# Reading an Interface, One Trial at a Time: A Small Binder for a GSKIP Domain

The target is a GSKIP domain-containing protein from Apocrita.

Target sequence: MYGNRERILDAEQWKVEAQAIIDDVKSHVHDIAISEKLQSTNSSIYLNLTTLEHLRLTIQISADGFRIIGNQHDTVTDANVAETFETPYSLLDFISPQYRQSFSSALTAKLNKLEQKQ

Starting binder design: MTPEQERIARLGGILLRLMMENAMEFAAEDARKGKSEGPVRRKFRRQMAAAAHTAEELERMIAQ

Backbone model:
């Protein structure tokens, strides 16, 4: 029997949200995946991120935003709890200069294809 | 880009940001009513944030 399926995020809906974010940014990072050790709840889900710089982090996604919660994969530390971002893009822009260059290069390539048609 | 294409990209970026602000206002209204953001509104806000990110980068490229 289902609860309030479409009105409140639950642990399964957080997984859907996390996977969409992963699909959107995965070509601009070394690796990103839902943590299998830090379980999702009705209020949050955790991602293990490895940036193009090979920086390894744990990211928490919740209604409050995107938070750097650990300085390794599958890790929660107090030192990073205060760094909350409204979007995954602002988080990646802040921590990964190579993410910024990768995203910018991909967008430039799309613009160049448009200009060649003119 | 032609000057026309640059102007279109700037206006497109501004429009996308305004759309994202509207989606965030819906979420803020729900919070004031004590409601959690549902999955449909969360998905819409996520899509608008992705669009705003693209618009911001276009603006940076044009400003260079």

Every structure and every outcome below is computed, not measured: a structure prediction model's view of the interface stands in for any real test of binding.

## Along the binder's second helix

What happens when the second helix loses a positive charge at one position and gains one at another? The first trial makes R46V and T54R in the starting design, which is the best design so far. The binder's R46 forms a salt bridge with the target's E17 and touches its A20, while T54 rests against the target's L107. The pair ranks far worse, so the starting design stays. The model finds no pose it trusts, which leaves no new contacts to read. One likely reason is that valine cannot answer the charge on E17, though T54R may share the blame.

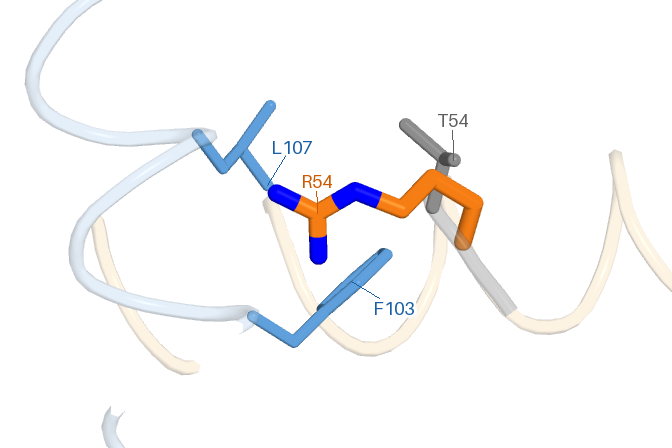
T54R laid onto the earlier design's pose, near the target's F103 and L107; the old side chain is gray, the new one orange and the target's residues blue. Here and below, any dashes link polar atoms that lie close in one sampled model; the discussion ignores those that don't recur across predictions.

Can a smaller polar residue stand in for a histidine? The next trial combines E37Q with H53T. E37 only grazes the target's R7 and L9. H53 is busier, lying against Y89 and F103 and hydrogen-bonding to Y99, all on the target. Computed binding goes down sharply, and neither replacement is kept. No reliable placement emerges. Threonine lacks histidine's aromatic ring, which may matter beside two aromatic residues.

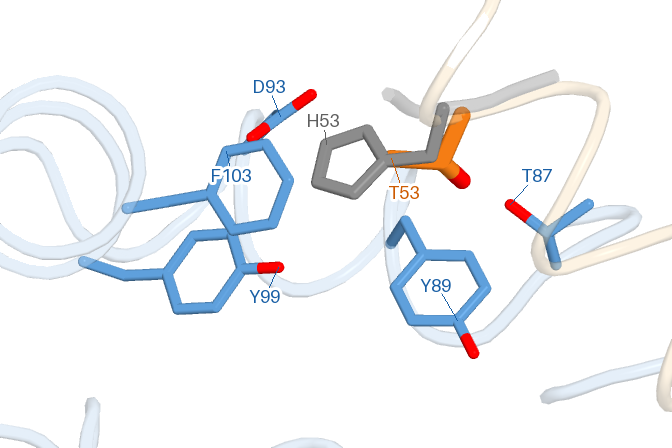
H53T laid onto the earlier design's pose, with the target's T87, Y89, D93, Y99 and F103.

Would a greasy side chain do better at the same position? This trial makes H53L together with R60W, again in the starting design. H53 has the contacts just described, and R60 sits close to the target's R100, a residue of like charge. The new pair is predicted to bind far more weakly, and the best design so far is unchanged. With no dependable pose, the cause is uncertain, but leucine cannot hydrogen-bond to Y99 through its side chain.

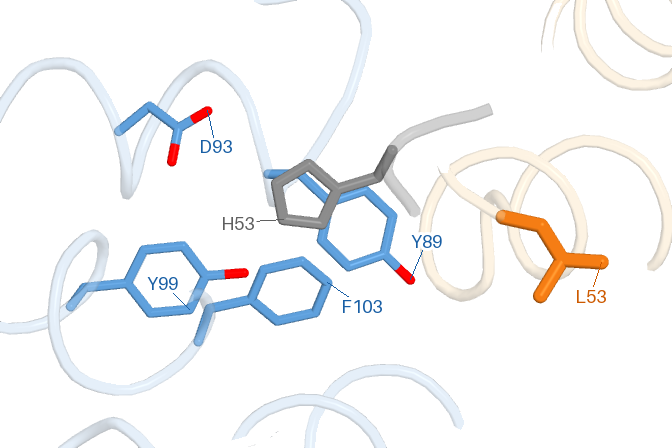
H53L laid onto the earlier design's pose, with the target's Y89, D93, Y99 and F103.

## Around the target's F103, S104 and L107

How do two neighbors near the end of the helix respond to E57N and L58W? E57 touches the target's F103, S104 and L107 and hydrogen-bonds to S104; L58 leans on L107. Together the replacements rank far worse and are dropped. The model again commits to no pose. Tryptophan is much larger than leucine, so crowding is one possible reason, but the trial cannot separate it from E57N.

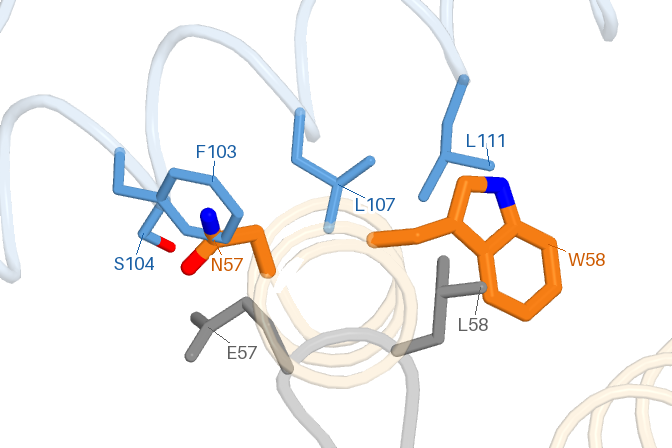
E57N and L58W laid onto the earlier design's pose, with the target's F103, S104, L107 and L111.

Does a different aromatic residue suit position 58? Here L58F arrives with R60P. L58 still rests on the target's L107, and R60 still lies near R100. Computed binding falls a long way, and the starting design remains the best. No new contacts can be trusted. Proline tends to disrupt a helix, which probably hurts here, so the result says little about phenylalanine alone.

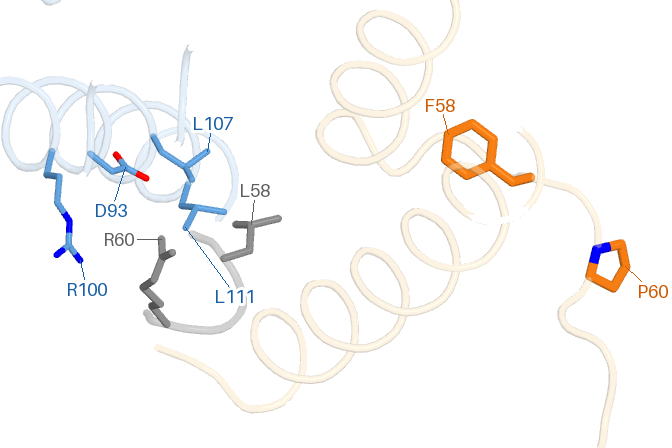
L58F and R60P laid onto the earlier design's pose, with the target's D93, R100, L107 and L111.

What if one small residue grows and a long one shrinks? The trial pairs A50I with M61S. A50 fits against the target's Y89, and M61 covers S104, L107 and T108. The result is predicted to bind far more weakly, so both are set aside. The interface cannot be placed with confidence. Serine gives up most of methionine's nonpolar surface near L107, a plausible loss, although A50I could be equally to blame.

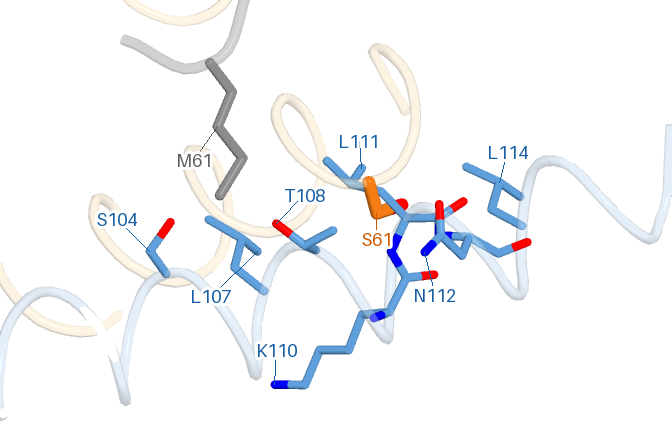
M61S laid onto the earlier design's pose, with the target's S104, L107, T108, K110, L111, N112 and L114.

Is the acid at position 57 needed? This trial makes E57A along with M20T. E57 has its contacts with F103, S104 and L107 and its hydrogen bond to S104; M20, on the first helix, has no steady contact with the target. The pair ranks better and becomes the best design so far. A57 now touches only F103. Elsewhere, the binder's Q5 reaches the target's L111 and R60 forms a salt bridge with D93, while P39 lets go of R7. Removing a negative charge beside mostly nonpolar neighbors may help, but M20T came along too.

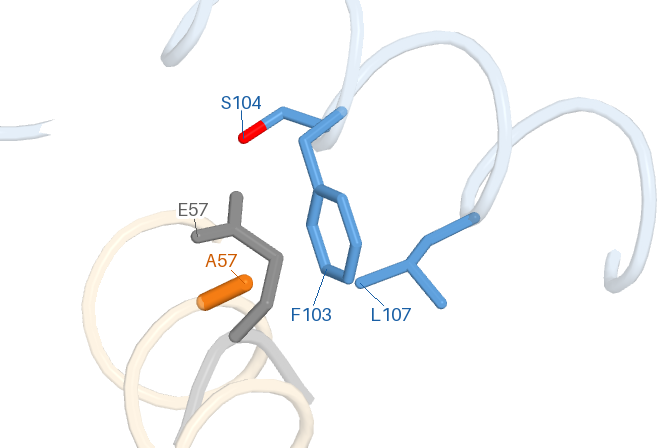
E57A with the target's F103, S104 and L107.

## From the target's Y89 to its L107

Can position 50 be smaller still? A50G is tried with M1I, in the design that now carries M20T and E57A. A50 lies against the target's Y89, and M1 grazes L111. The pair ranks worse, though without the collapse seen in some other trials, and is not kept. G50 hardly meets Y89, I1 has no steady contact, and the binder's T2 loses its hydrogen bond to the target's E115. Glycine has no side chain beyond hydrogen, which likely explains the weaker contact with Y89.

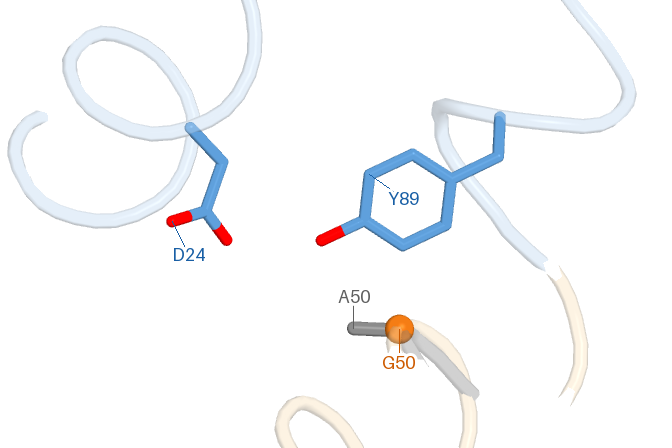
A50G with the target's D24 and Y89.

What does valine do in histidine's place? The trial joins H53V to S36K. H53 touches the target's Y89, Y99 and F103 and hydrogen-bonds to Y99; S36 only brushes E6 and I8. Computed binding goes down steeply, and the best design so far stands. The model has no firm pose to offer. Valine, like leucine, has no side chain group to hydrogen-bond with Y99, which fits the drop without proving its cause.

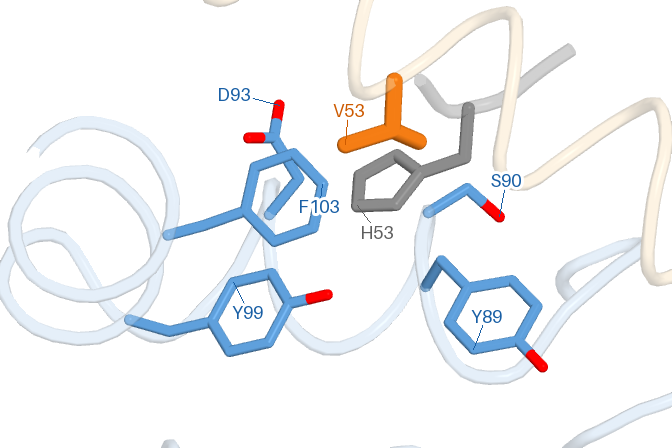
H53V with the target's Y89, S90, D93, Y99 and F103.

If serine replaces methionine poorly in company with A50I, how does leucine fare? M61L is made with F26V. M61 spans the target's S104, L107 and T108, while F26 has no steady target contact. This version is predicted to bind more tightly, and both replacements are carried forward. L61 touches only L107. The backbones of the binder's G38 and R41 now hydrogen-bond to the target's E6, and P39 regains R7, though T54 loses L107. Leucine keeps a nonpolar side chain at L107, but the contacts do not show which replacement brings the gain.

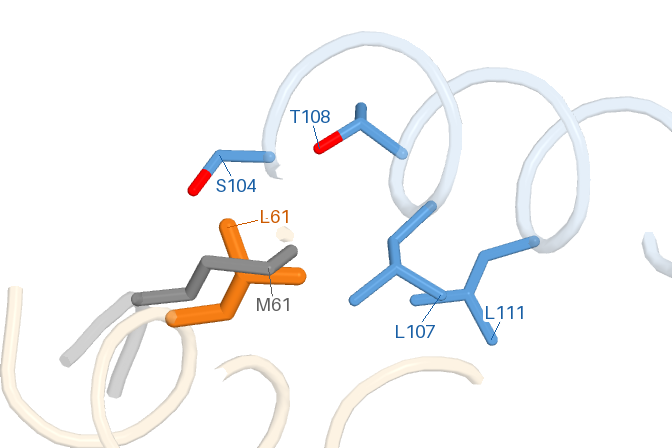
M61L with the target's S104, L107, T108 and L111.

## Beside the target's acids: E6, E17 and E115

Does the binder need its partners for two of the target's acids? This trial makes T2D and R41M. T2 touches and hydrogen-bonds to E115. R41 forms a salt bridge with E6, touches it, and also hydrogen-bonds to it through its backbone. The pair ranks far worse and is discarded. Neither new residue holds a steady target contact, and the binder's Q5 loses L111, N112 and E115. D2 would bring a negative charge toward the negative E115, a likely source of trouble.

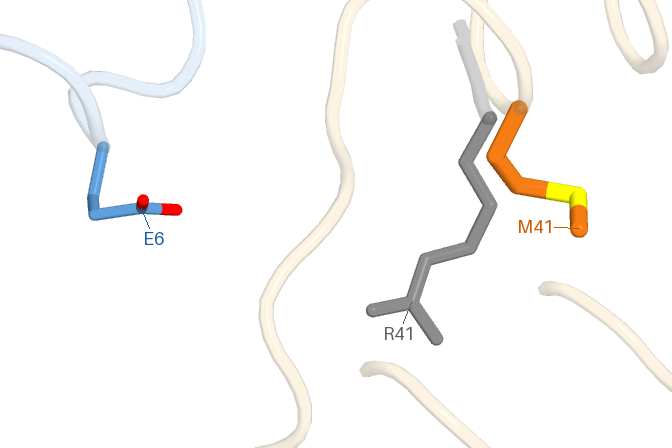
R41M with the target's E6.

What if both arginines near E17 go? R42L and R46T are made together. R42 lies along the target's L9, W14 and E17, with a salt bridge to E17 and a hydrogen bond to the backbone of S62. R46 touches E17 and A20 and also forms a salt bridge with E17. Computed binding drops severely, so the arginines stay. No pose is convincing. Both replacements are uncharged, leaving E17 without either positive partner, which probably costs a good deal.

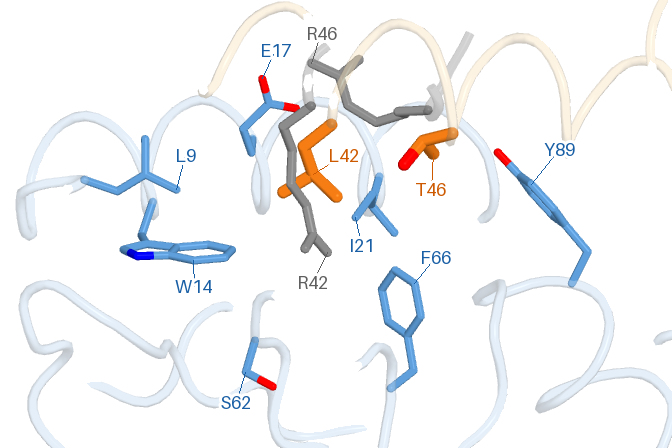
R42L and R46T with the target's L9, W14, E17, I21, S62, F66 and Y89.

## The first helix and its surroundings

If alanine is accepted at position 57, is a larger nonpolar residue accepted as well? The trial combines A57L with I8L. A57 touches the target's F103; I8, on the first helix, grazes L111 and L114. The result is predicted to bind far more weakly, and the best design so far is retained. No settled interface appears. Leucine is bulkier than alanine and may crowd F103, though I8L cannot be excluded.

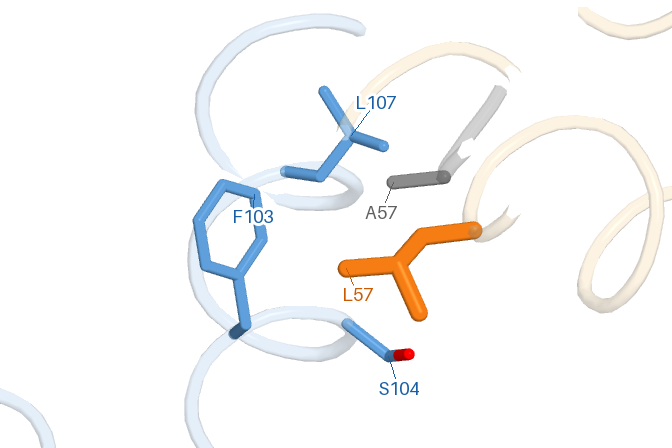
A57L with the target's F103, S104 and L107.

Can residues that do not touch the target matter? R17E and A51V test two such positions, one on each helix. The pair ranks far better, and the best design so far now includes both. Neither new residue touches the target. Instead, the binder's R7 gains a hydrogen bond to N112 and a salt bridge with E115, while T2 loses its hydrogen bond to E115 and Q5 loses L111 and N112. The contacts do not explain how the two replacements produce this shift.

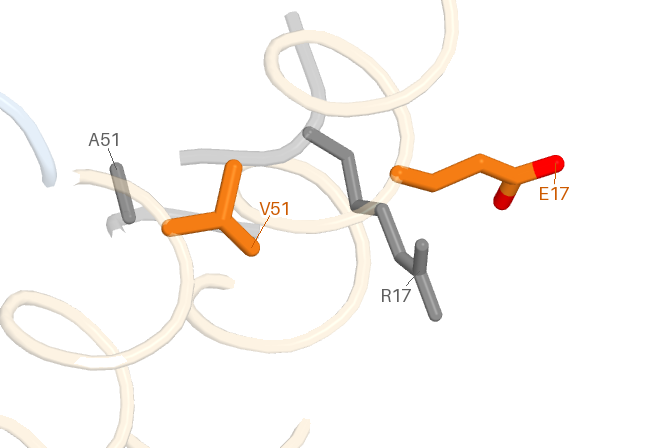
R17E and A51V, with the old binder laid onto the new pose; no target residue is close enough to be drawn.

## Back along the second helix

How much does the shape of a nonpolar residue matter at position 58? L58I is tried with R41E. L58 now touches the target's L107 and L111, and R41 no longer has a steady target contact. Computed binding is about the same, so the existing design is kept. I58 holds L107 but not L111, and E41 touches nothing steadily. Isoleucine is as nonpolar as leucine and similar in size, which may be why so little changes.

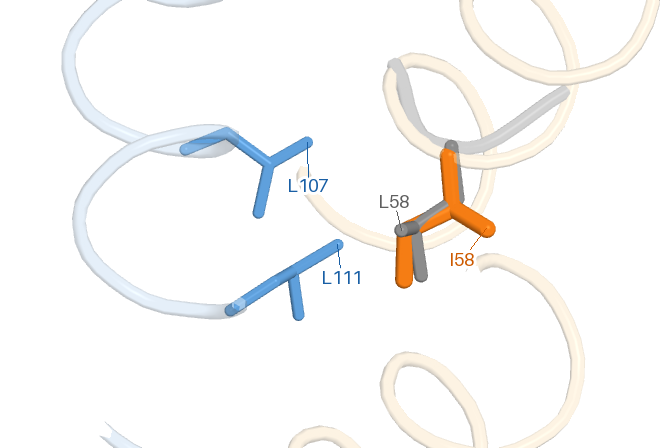
L58I with the target's L107 and L111.

And a charge at that position? L58E comes with A49L. L58 has the same two leucine contacts, and A49 fits against the target's T87 and Y89. The pair ranks far worse and goes no further. The predicted pose is not one to rely on. A negative charge suits a pair of leucines poorly, but the added bulk of A49L may also contribute.

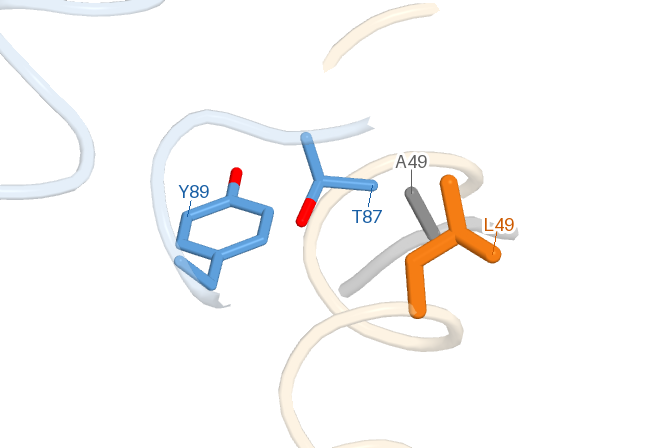
A49L with the target's T87 and Y89.

Can larger aromatic residues fill positions 53 and 54? The trial makes H53W and T54F. H53 touches Y89, Y99 and F103 and hydrogen-bonds to Y99; T54 just grazes F103 and L107. The new version is predicted to bind far more weakly, and the old residues remain. Once more, the placement is too uncertain to interpret. Both replacements add considerable bulk, so crowding is a reasonable suspicion.

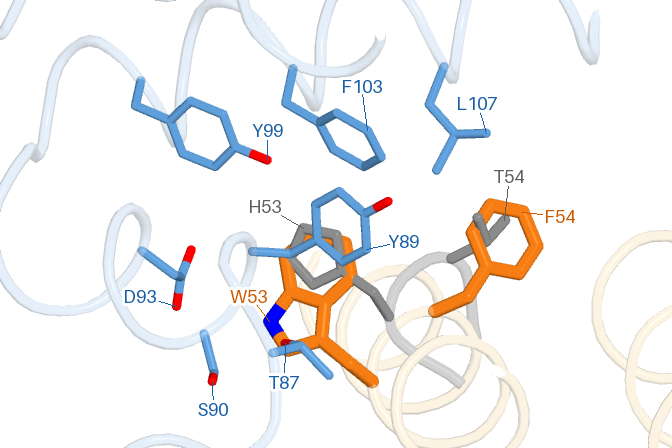
H53W and T54F with the target's T87, Y89, S90, D93, Y99, F103 and L107.

Does isoleucine behave the same with a different companion? L58I returns, now with Q47K. L58 touches L107 and L111, while Q47 has no steady target contact. The pair ranks level with the best design so far, which stays as it is. I58 again keeps L107 and loses L111, and K47 touches nothing steadily. The similar size and polarity of the two residues again offer a likely reason.

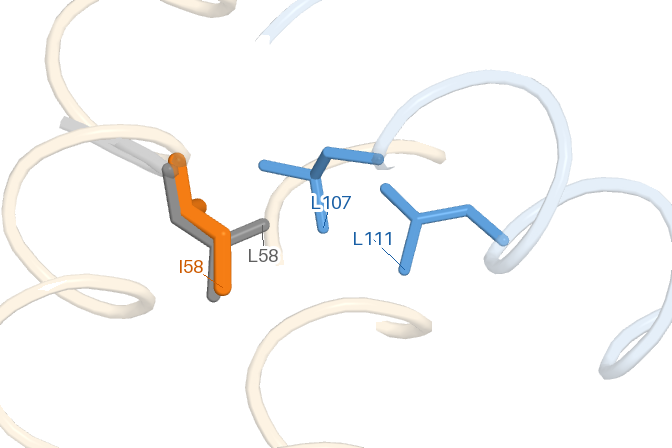
L58I with the target's L107 and L111.

## The final design and what this target wants

The best design overall is the one reached with R17E and A51V. It carries M20T, F26V, E57A and M61L as well, and is predicted to bind far more tightly than the start.

Final design: MTPEQERIARLGGILLELMTENAMEVAAEDARKGKSEGPVRRKFRRQMAAVAHTAEALERLIAQ

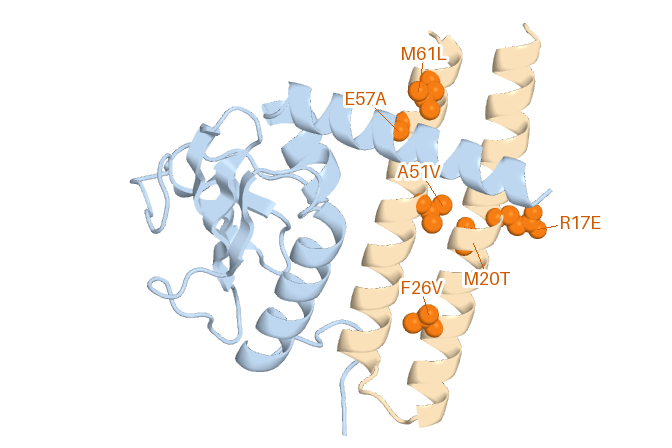
The whole final complex, with the target pale blue, the binder pale orange, and the side chains that differ from the start shown as orange spheres.

The predictions favor a second helix that carries most of the interface. At positions 42 and 46 they favor arginine, facing the target's E17; the uncharged replacements tried there all came in failing pairs. At 53 they favor histidine, among Y89, Y99 and F103. Threonine, leucine, valine and tryptophan all did far worse, though never alone.

Small residues look best at 49 and 50, near Y89. Larger ones coincided with large losses, and glycine at 50 with a plain one. Position 57 seems to want something small and nonpolar: alanine came with a gain, asparagine and leucine with heavy losses. At 58, leucine or isoleucine serves about equally well beside L107, while designs with aromatic or acidic residues there fell far behind. Leucine is favored at 61, where serine appeared in a failing pair. Arginine at 60 can pair with D93, and proline or tryptophan there is best avoided.

The first helix adds R7, near N112 and E115, and L11, I14 and L15, near L111 and L114. None of these four was varied, so their importance is only inferred from their contacts.

Finally, contact is not everything. The largest gain came with two replacements that never touch the target, and because they were made together, neither can be given the credit.